# Substitutions in a minibinder for a Neglectibacter regulator

The target is a metal-dependent transcriptional regulator from Neglectibacter.

Target sequence: MDLLQAGGGNLDKEGFYTLKGYTMMEHGLITSSMEDYLEMICRMSEQSKVVRISSLAQALHVKPPSASKMAGNLRAQELIEFPRYGYITLTPMGKKLGEYLVQRHETIGRLLCLINGTQDELEEVEKIEHFLSPRTVLNIRKFLEQQEKK

Starting binder sequence: VLDAVIWYANLTANSKDPEFRRDTRALRRRLRKAKTRKAQKAAARRFLKALEKLLKKRKKEGLKSAAFKELIGNMELFRRITKAFIRS

Modelled complex:
């Protein structure tokens, strides 16, 4: 895991984008709303090859002008490509950060389900996930792995 | 669930926030001495009261930095873990 240690003799492009994405989150360059949008784009991309503003707006339960504005913000941060020709795609950095955000949601959900004895904690995850640092998320994952070894 | 309380207390025992650090370290000391589940839950309840008071105080201060948001997030997660242990 190179989240805590970026150094080493063998850097790859995916590792670099992951580090840069975490730094952007730590410095507040990506808002909680931007995170929600990027996470949704990532999930939709995994299920479908095409992400349109209308589909994104519907999935997030917002009006299309709001979705279009936020897509512009994500494009300005080089997390997506949003050409006039219609479809949203993830940049390499957007994909890595989006995958992290999906993993963050799932990791926090696993912890809350474990401690509460439940099968789903979606609402509680959404309340806290934007405030937890990547380091904390990594430590949660390590804790969960240790619990599975018992 | 006690394992989660202990784990997170260790994770946050060196918090840069002196009041959160103090309260977390007090929880660890009380848990080390607690010999029964009842005593462990009493320690957790004492910590939860201190944590909720501190969380209200910090939110009232209204800081906007990334470090402050992370502090609030860590405290909110610990509150949920602690409540879950008390209820277990």
């Amino acid at each position: 895991m190179d989240l805590l240690q970026a150094g080493g003799g063998n850097l790859d492009k995916e590792g670099f984008y992951t580090l840069k994405g975490y730094t952007m989150m730590e410095h507040g360059l990506i808002t909680s709303s931007m995170e929600d949008y990027l996470e949704m784009i990532c999930r939709m991309s995994e299920q479908s090859k095409v992400v349109r503003i209308s589909s994104l707006a519907q999935a997030l339960h917002v009006k299309p002008p709001s979705a279009s504005k936020m897509a512009g913000n994500l494009r300005a941060q080089e997390l997506i490509e949003f050409p006039r020709y219609g479809y949203i795609t993830l940049t390499p950095m957007g994909k890595k950060l989006g995958e992290y955000l999906v993993q963050r949601h799932e990791t926090i959900g696993r912890l809350l389900c474990l401690i509460n004895g439940t099968q789903d904690e979606l609402e509680e995850v959404e309340k806290i996930e934007h405030f937890l640092s990547p380091r904390t998320v990594l430590n949660i994952r390590k804790f969960l792995e240790q619990q599975e070894k018992k | 669930v006690l394992d989660a309380v202990i784990w997170y207390a260790n994770l946050t025992a060196n918090s840069k926030d002196p009041e959160f650090r103090r309260d977390t370290r007090a929880l660890r000391r009380r848990l080390r001495k607690a010999k029964t589940r009842k005593a462990q839950k009493a320690a957790a309840r004492r910590f939860l009261k201190a944590l909720e008071k501190l969380l209200k105080k910090r939110k009232k201060e209204g800081l906007k930095s990334a470090a402050f948001k992370e502090l609030i997030g860590n405290m909110e997660l610990f509150r949920r873990i602690t409540k879950a242990f008390i209820r277990s």

Every structure and every effect on binding described here is predicted by computation, not measured.

## K69N and A84L

What happens when the starting binder, our first reference, takes K69N and A84L in helix 4? The pair is predicted to weaken binding greatly. K69 originally rests against target F131 and A84 against target I115, but this candidate cannot be placed reliably on the target. Neither substitution can be blamed alone, and both are dropped.

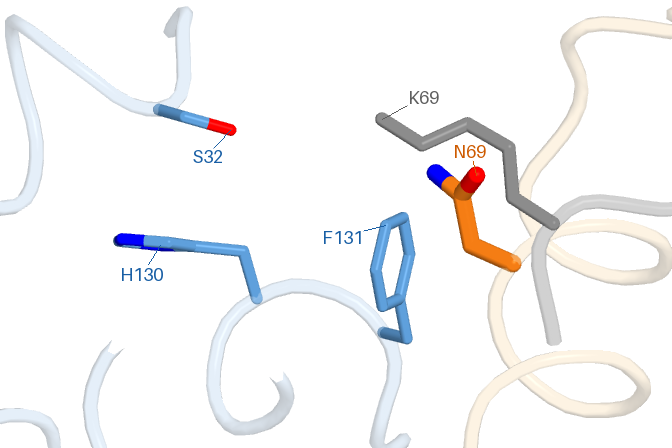
K69N near target S32, H130 and F131, with the old side chain gray, the new one orange and target residues blue. The close-ups each come from a single predicted structure, whose polar contacts are dashed; the text counts only contacts that most of the models share.

## N74D

Can binder N74, also in helix 4, become aspartate? Predicted affinity is far lower, so the reference stands. The asparagine grazes target L132 and T136, whereas the candidate has no dependable binding geometry. A charge here may be costly in this particular design, though the contacts cannot establish that.

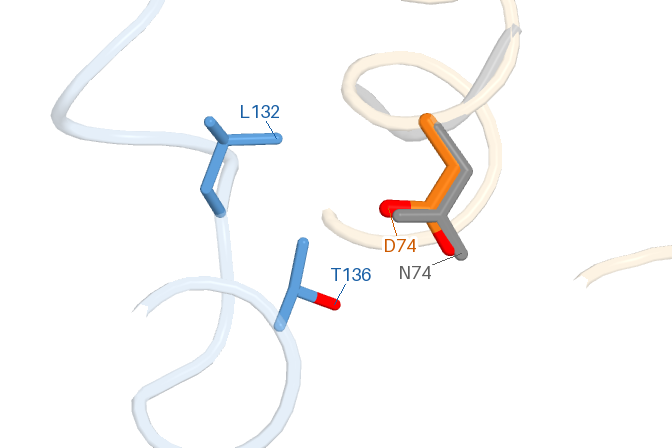
N74D overlaid on the reference pose, beside target L132 and T136.

## R80L

How does the binder respond to leucine in place of R80 in helix 4? The substitution is predicted to strengthen binding, and the candidate becomes the reference.

Arginine forms a salt bridge with target E124 and lies against I128. Leucine only brushes those two and target L112 and I115, while binder A66 gains contact with target E26. A nonpolar side chain may suit this largely hydrophobic patch, and salt bridges often contribute little when water competes for the charges.

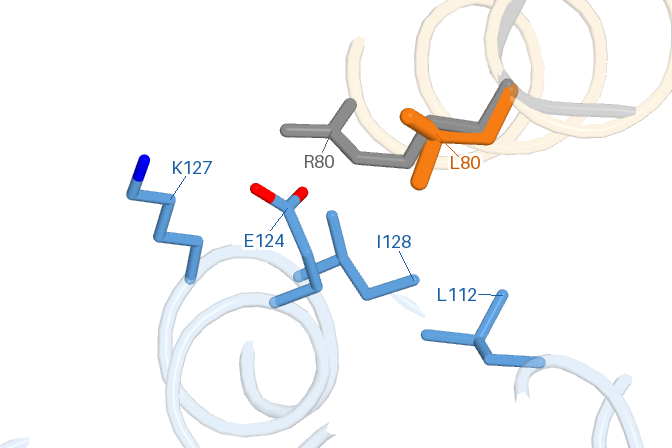
R80L among target L112, E124, K127 and I128.

## L11F and L80I

What if the binder takes L11F in helix 1 together with L80I? Predicted affinity is about the same, and neither is kept. F11 extends leucine's contact with target N139 to R135 and T136, I80 skims the same residues as L80, and binder W7 reaches target L111. Wider contact need not bring a computed gain.

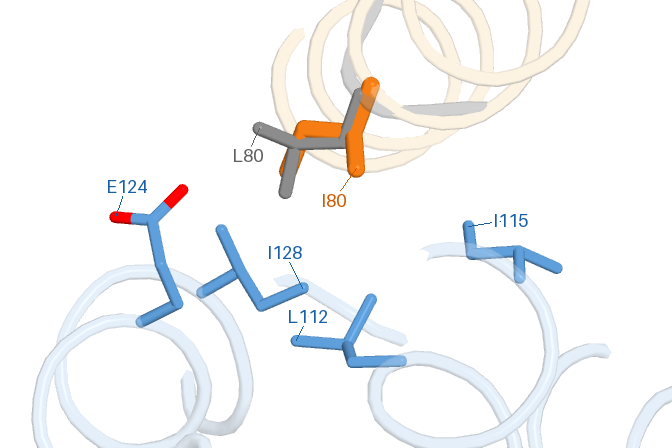
L80I beside target L112, I115, E124 and I128.

## D3W and E76T

What comes of replacing two binder acids through D3W and E76T? The combination is computed to be unfavorable and is set aside. W3 trades a salt bridge with target K150 for packing against F143 and Q147, while position 76 stays on target I128. Binder A4 loses target F143 and binder W7 loses target N139, suggesting that the bulky ring disturbs helix 1.

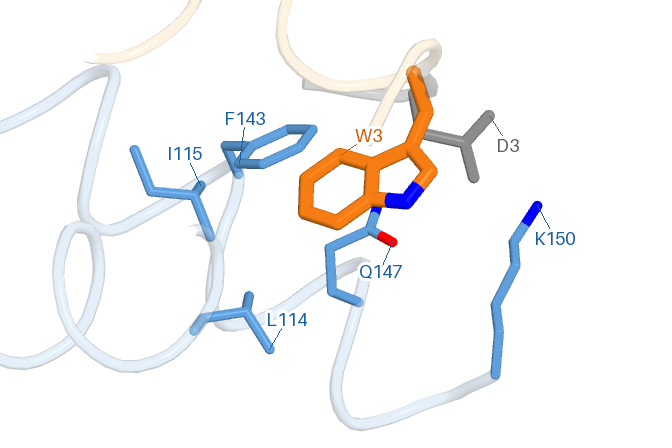
D3W with target L114, I115, F143, Q147 and K150.

## D3N

Does it matter if binder D3 becomes asparagine, similar in size but neutral? Predicted binding hardly moves, and D3 stays. A hydrogen bond to target Q147 replaces the salt bridge to K150, so the charge itself appears dispensable.

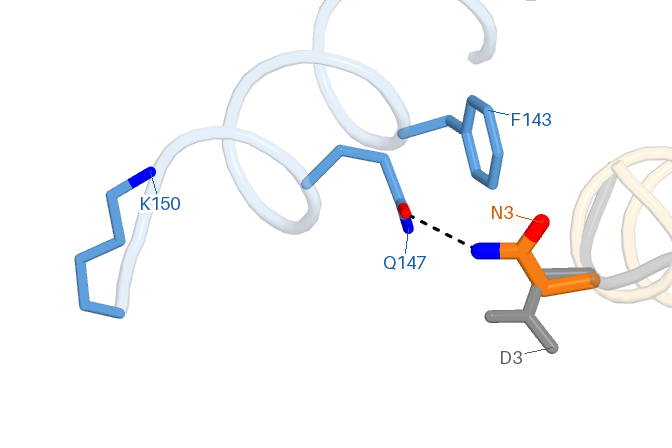
D3N near target F143, Q147 and K150.

## L11K

How does lysine fare in place of binder L11? It is predicted to weaken binding sharply, and leucine remains. L11 lies against target N139, whereas lysine finds no lasting partner. Since phenylalanine is tolerated here alongside L80I, the position seems to need a hydrophobic side chain more than one exact shape.

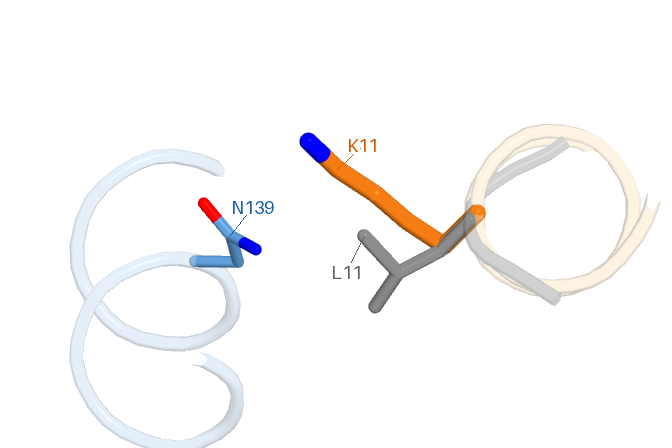
L11K next to target N139.

## A4Y and A84M

What follows when two binder alanines grow, through A4Y and A84M? Predicted affinity is much lower, and both alanines stay. A4 sits against target F143 and A84 against target I115, but the candidate yields no trustworthy complex. Alanine lets helices approach closely, so either larger side chain could be forcing the surfaces apart.

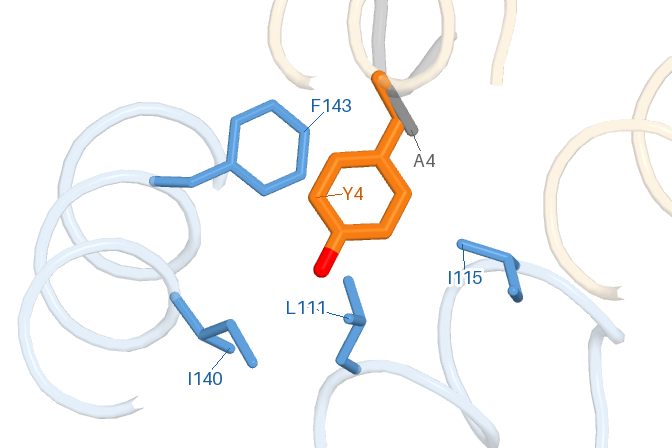
A4Y overlaid on the reference pose, with target L111, I115, I140 and F143.

## A4E and A66I

And if the binder's alanine substitutions are A4E and A66I? This pair is computed to be strongly unfavorable and is discarded. E4 adds target I115 to its contact with F143, and I66 adds target G28 to E26, but binder E70 loses its hydrogen bond to target S133. A carboxylate among hydrophobic residues is a plausible cost, although I66 may also contribute.

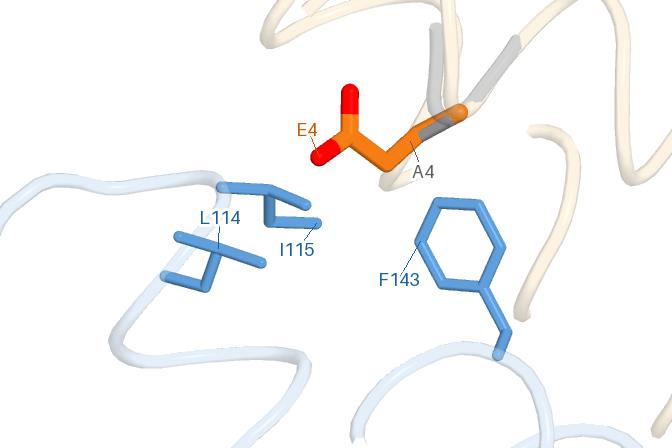
A4E beside target L114, I115 and F143.

## L77F

Is phenylalanine a match for binder L77 in helix 4? Predicted affinity falls steeply, leaving the reference in place. Leucine nestles against target L111 and I128, and with phenylalanine the binder's placement becomes uncertain. Both are hydrophobic, so the ring's size or flat shape is the likelier problem.

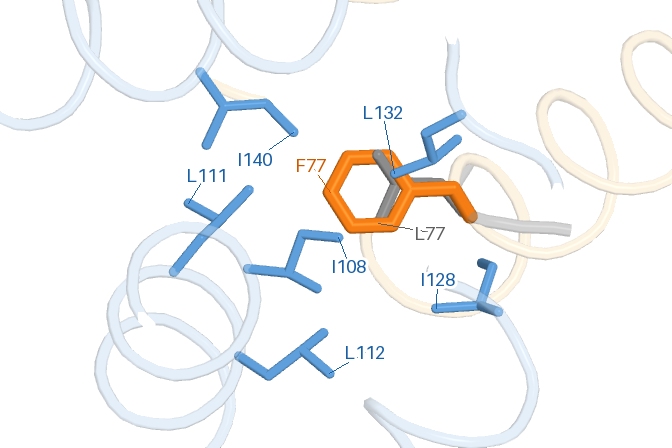
L77F among target I108, L111, L112, I128, L132 and I140.

## W7F

What does exchanging binder W7 for phenylalanine do in helix 1? Predicted affinity is higher, making this candidate the reference.

Both rings lie against target N139, I140 and F143. Around them, binder D3 gains target F143 and binder Y8 gains target I140, although binder A66 leaves target E26. The smaller ring may let the helix settle more snugly while still covering the same patch.

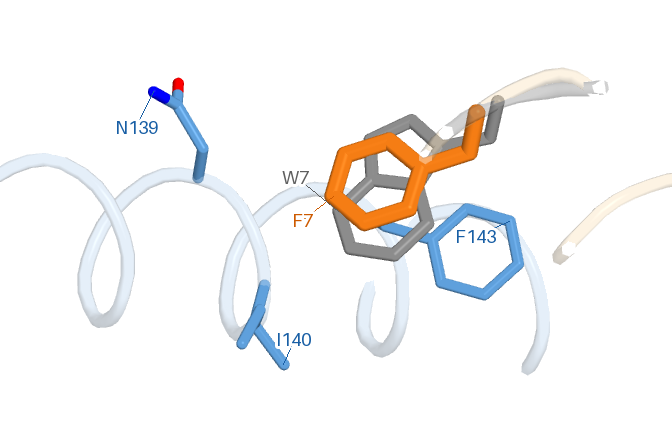
W7F against target N139, I140 and F143.

## A50Q and E70Y

How do A50Q in binder helix 3 and E70Y in helix 4 act together? They are computed to be favorable, and both enter the reference.

Position 50 has no persistent target contact before or after. E70 touches and hydrogen-bonds to target S133, whereas tyrosine gives up that bond and spreads across F131, L132 and S133 of the target loop. Binder A66 regains target E26, and binder L77 adds target L132. Tyrosine's broad face is the likelier cause, but the pairing leaves that unproven.

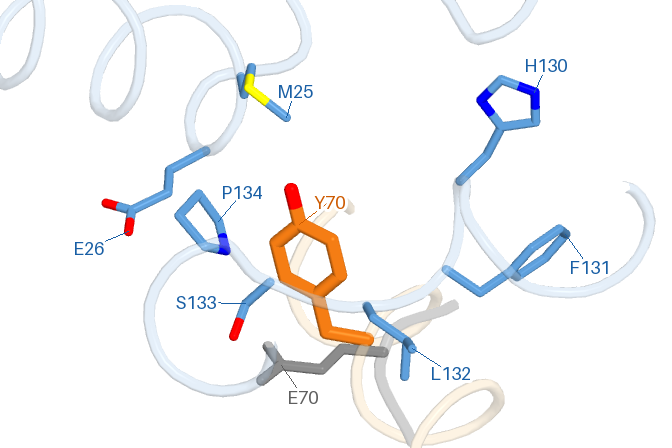
E70Y with target M25, E26 and the stretch from H130 to P134.

## E76V

Does valine in place of binder E76 make a difference? Predicted affinity is essentially unchanged, so glutamate stays. Valine sits more fully against target I128, which glutamate only grazes, but this extra packing seems to count for little.

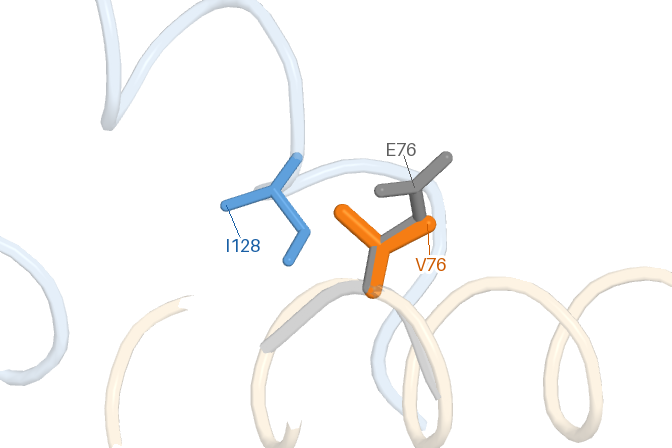
E76V beside target I128.

## Y70L

Can leucine stand in for binder Y70? The substitution is predicted to weaken binding and is not kept. Leucine still meets target F131, L132 and S133, while binder A66 loses target E26 and binder Y8 gains target T136. Tyrosine's flat ring may cover the loop better than a branched side chain does.

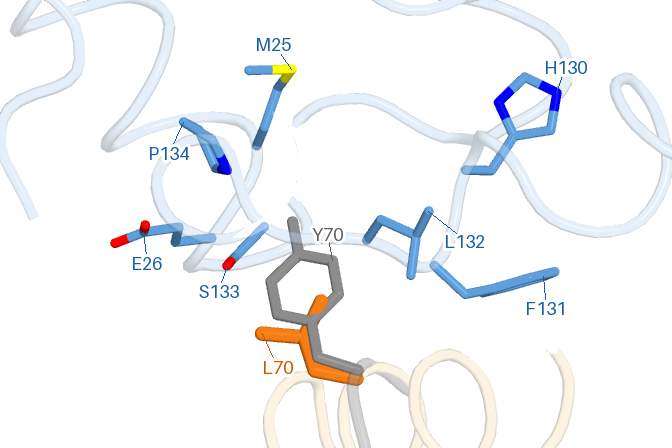
Y70L with target M25, E26 and residues H130 through P134.

## N74D on the current reference

What does binder N74D do now that the reference has changed? This time it is computed to be roughly neutral, and N74 is retained. Either side chain lightly touches target F131, L132 and T136, and binder Y8 picks up T136. The intervening substitutions may steady the interface enough to tolerate a charge that the starting design does not.

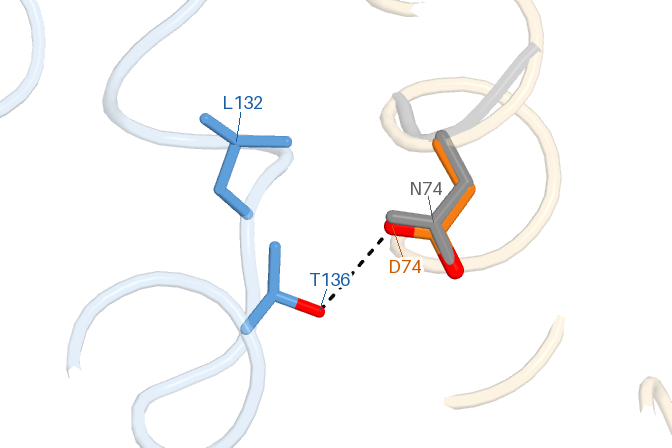
N74D near target L132 and T136.

## F7L

How does the binder fare with leucine instead of F7? Predicted affinity is lower, and phenylalanine stays. Leucine holds on to target F143 but loses N139 and I140, while binder Y8 shifts from target I140 to T136. Leucine appears too small to span the patch.

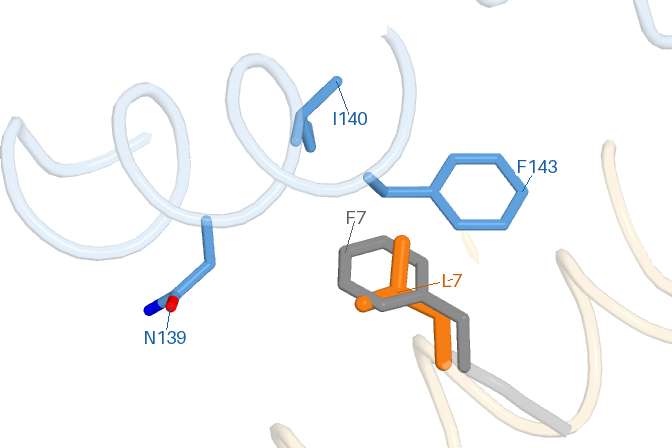
F7L beside target N139, I140 and F143.

## F7T and K69V

What results from pairing F7T with K69V in the binder? The candidate is predicted to bind far more weakly and is dropped. T7 retains only target F143, while V69 touches target F131 as lysine does. A new hydrogen bond from binder N74 to target T136 and contact between binder L80 and target E124 do not compensate. Losing the ring probably matters, though K69V may share the cost.

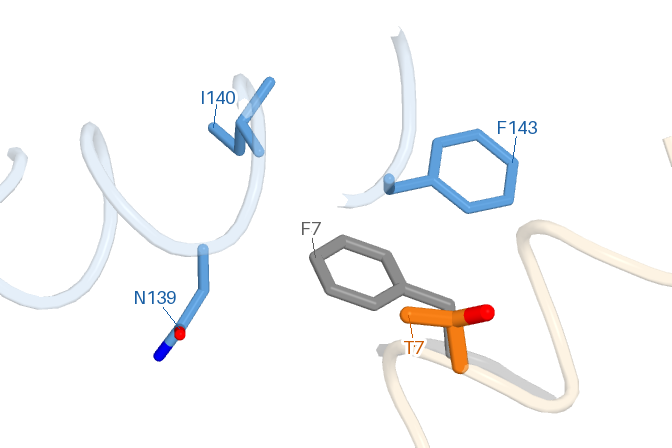
F7T with target N139, I140 and F143.

## N14D and N74D

What if two binder asparagines become acids, through N14D and N74D? Predicted binding stays about level, and the reference is unchanged. Position 14, in a loop, has no stable target contact in either form. D74 turns a glancing contact into a hydrogen bond with target T136, which binder Y8 also reaches, without evident benefit.

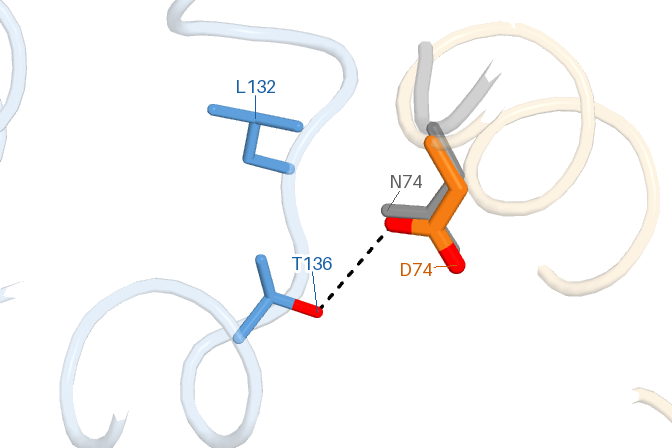
N74D alongside target L132 and T136.

## F7A and K69V

What does the binder make of F7A combined with K69V? The pair is computed to be highly unfavorable and is not adopted. A7 keeps target F143 but loses N139 and I140, and V69 stays on target F131. Target T136 gains contact with binder Y8 and a hydrogen bond with binder N74, and binder L80 meets target E124. These gains apparently cannot replace the ring, although valine's own effect remains unknown.

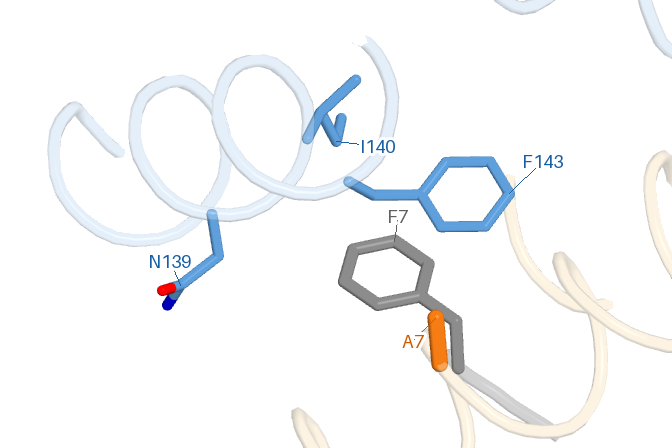
F7A near target N139, I140 and F143.

## The resulting design

The best design is the candidate that adds A50Q and E70Y to R80L and W7F. Its predicted affinity is far higher than the starting binder's, and its interface is modelled with confidence.

Final binder sequence: VLDAVIFYANLTANSKDPEFRRDTRALRRRLRKAKTRKAQKAAARRFLKQLEKLLKKRKKEGLKSAAFKYLIGNMELFRLITKAFIRS

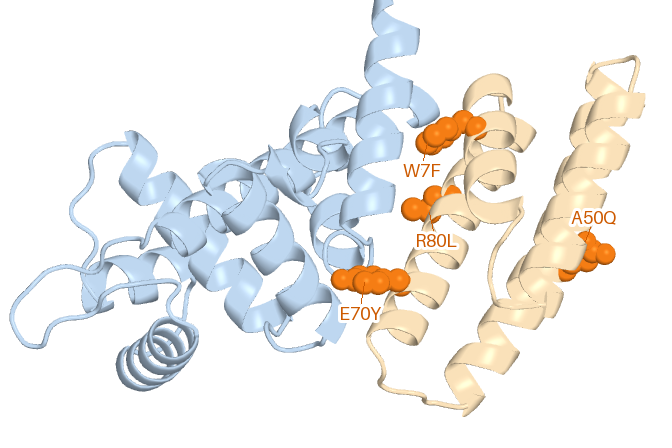
The whole final complex, with the target pale blue, the binder pale orange and side chains that differ from the start as orange spheres.

## What the predictions favor

The predictions favor closely fitted, mostly hydrophobic packing from binder helices 1 and 4. In helix 1, phenylalanine at position 7 spans target N139, I140 and F143, doing better than either tryptophan or leucine. Position 11 favors a hydrophobic side chain over lysine against target N139.

In helix 4, the preferred residues are tyrosine at 70 over the target's F131 to S133 loop, leucine at 77 against target L111, I128 and L132, and leucine rather than arginine at 80. Alanine looks safest at binder positions 4 and 84, facing target F143 and I115 respectively, though that evidence comes only from paired substitutions.

The changes to avoid are added bulk at binder positions 4, 77 and 84, charge at 4 or 11, and loss of the ring at 7 or 70. Individual salt bridges and hydrogen bonds appear to matter less to predicted affinity than nonpolar side chains of fitting size.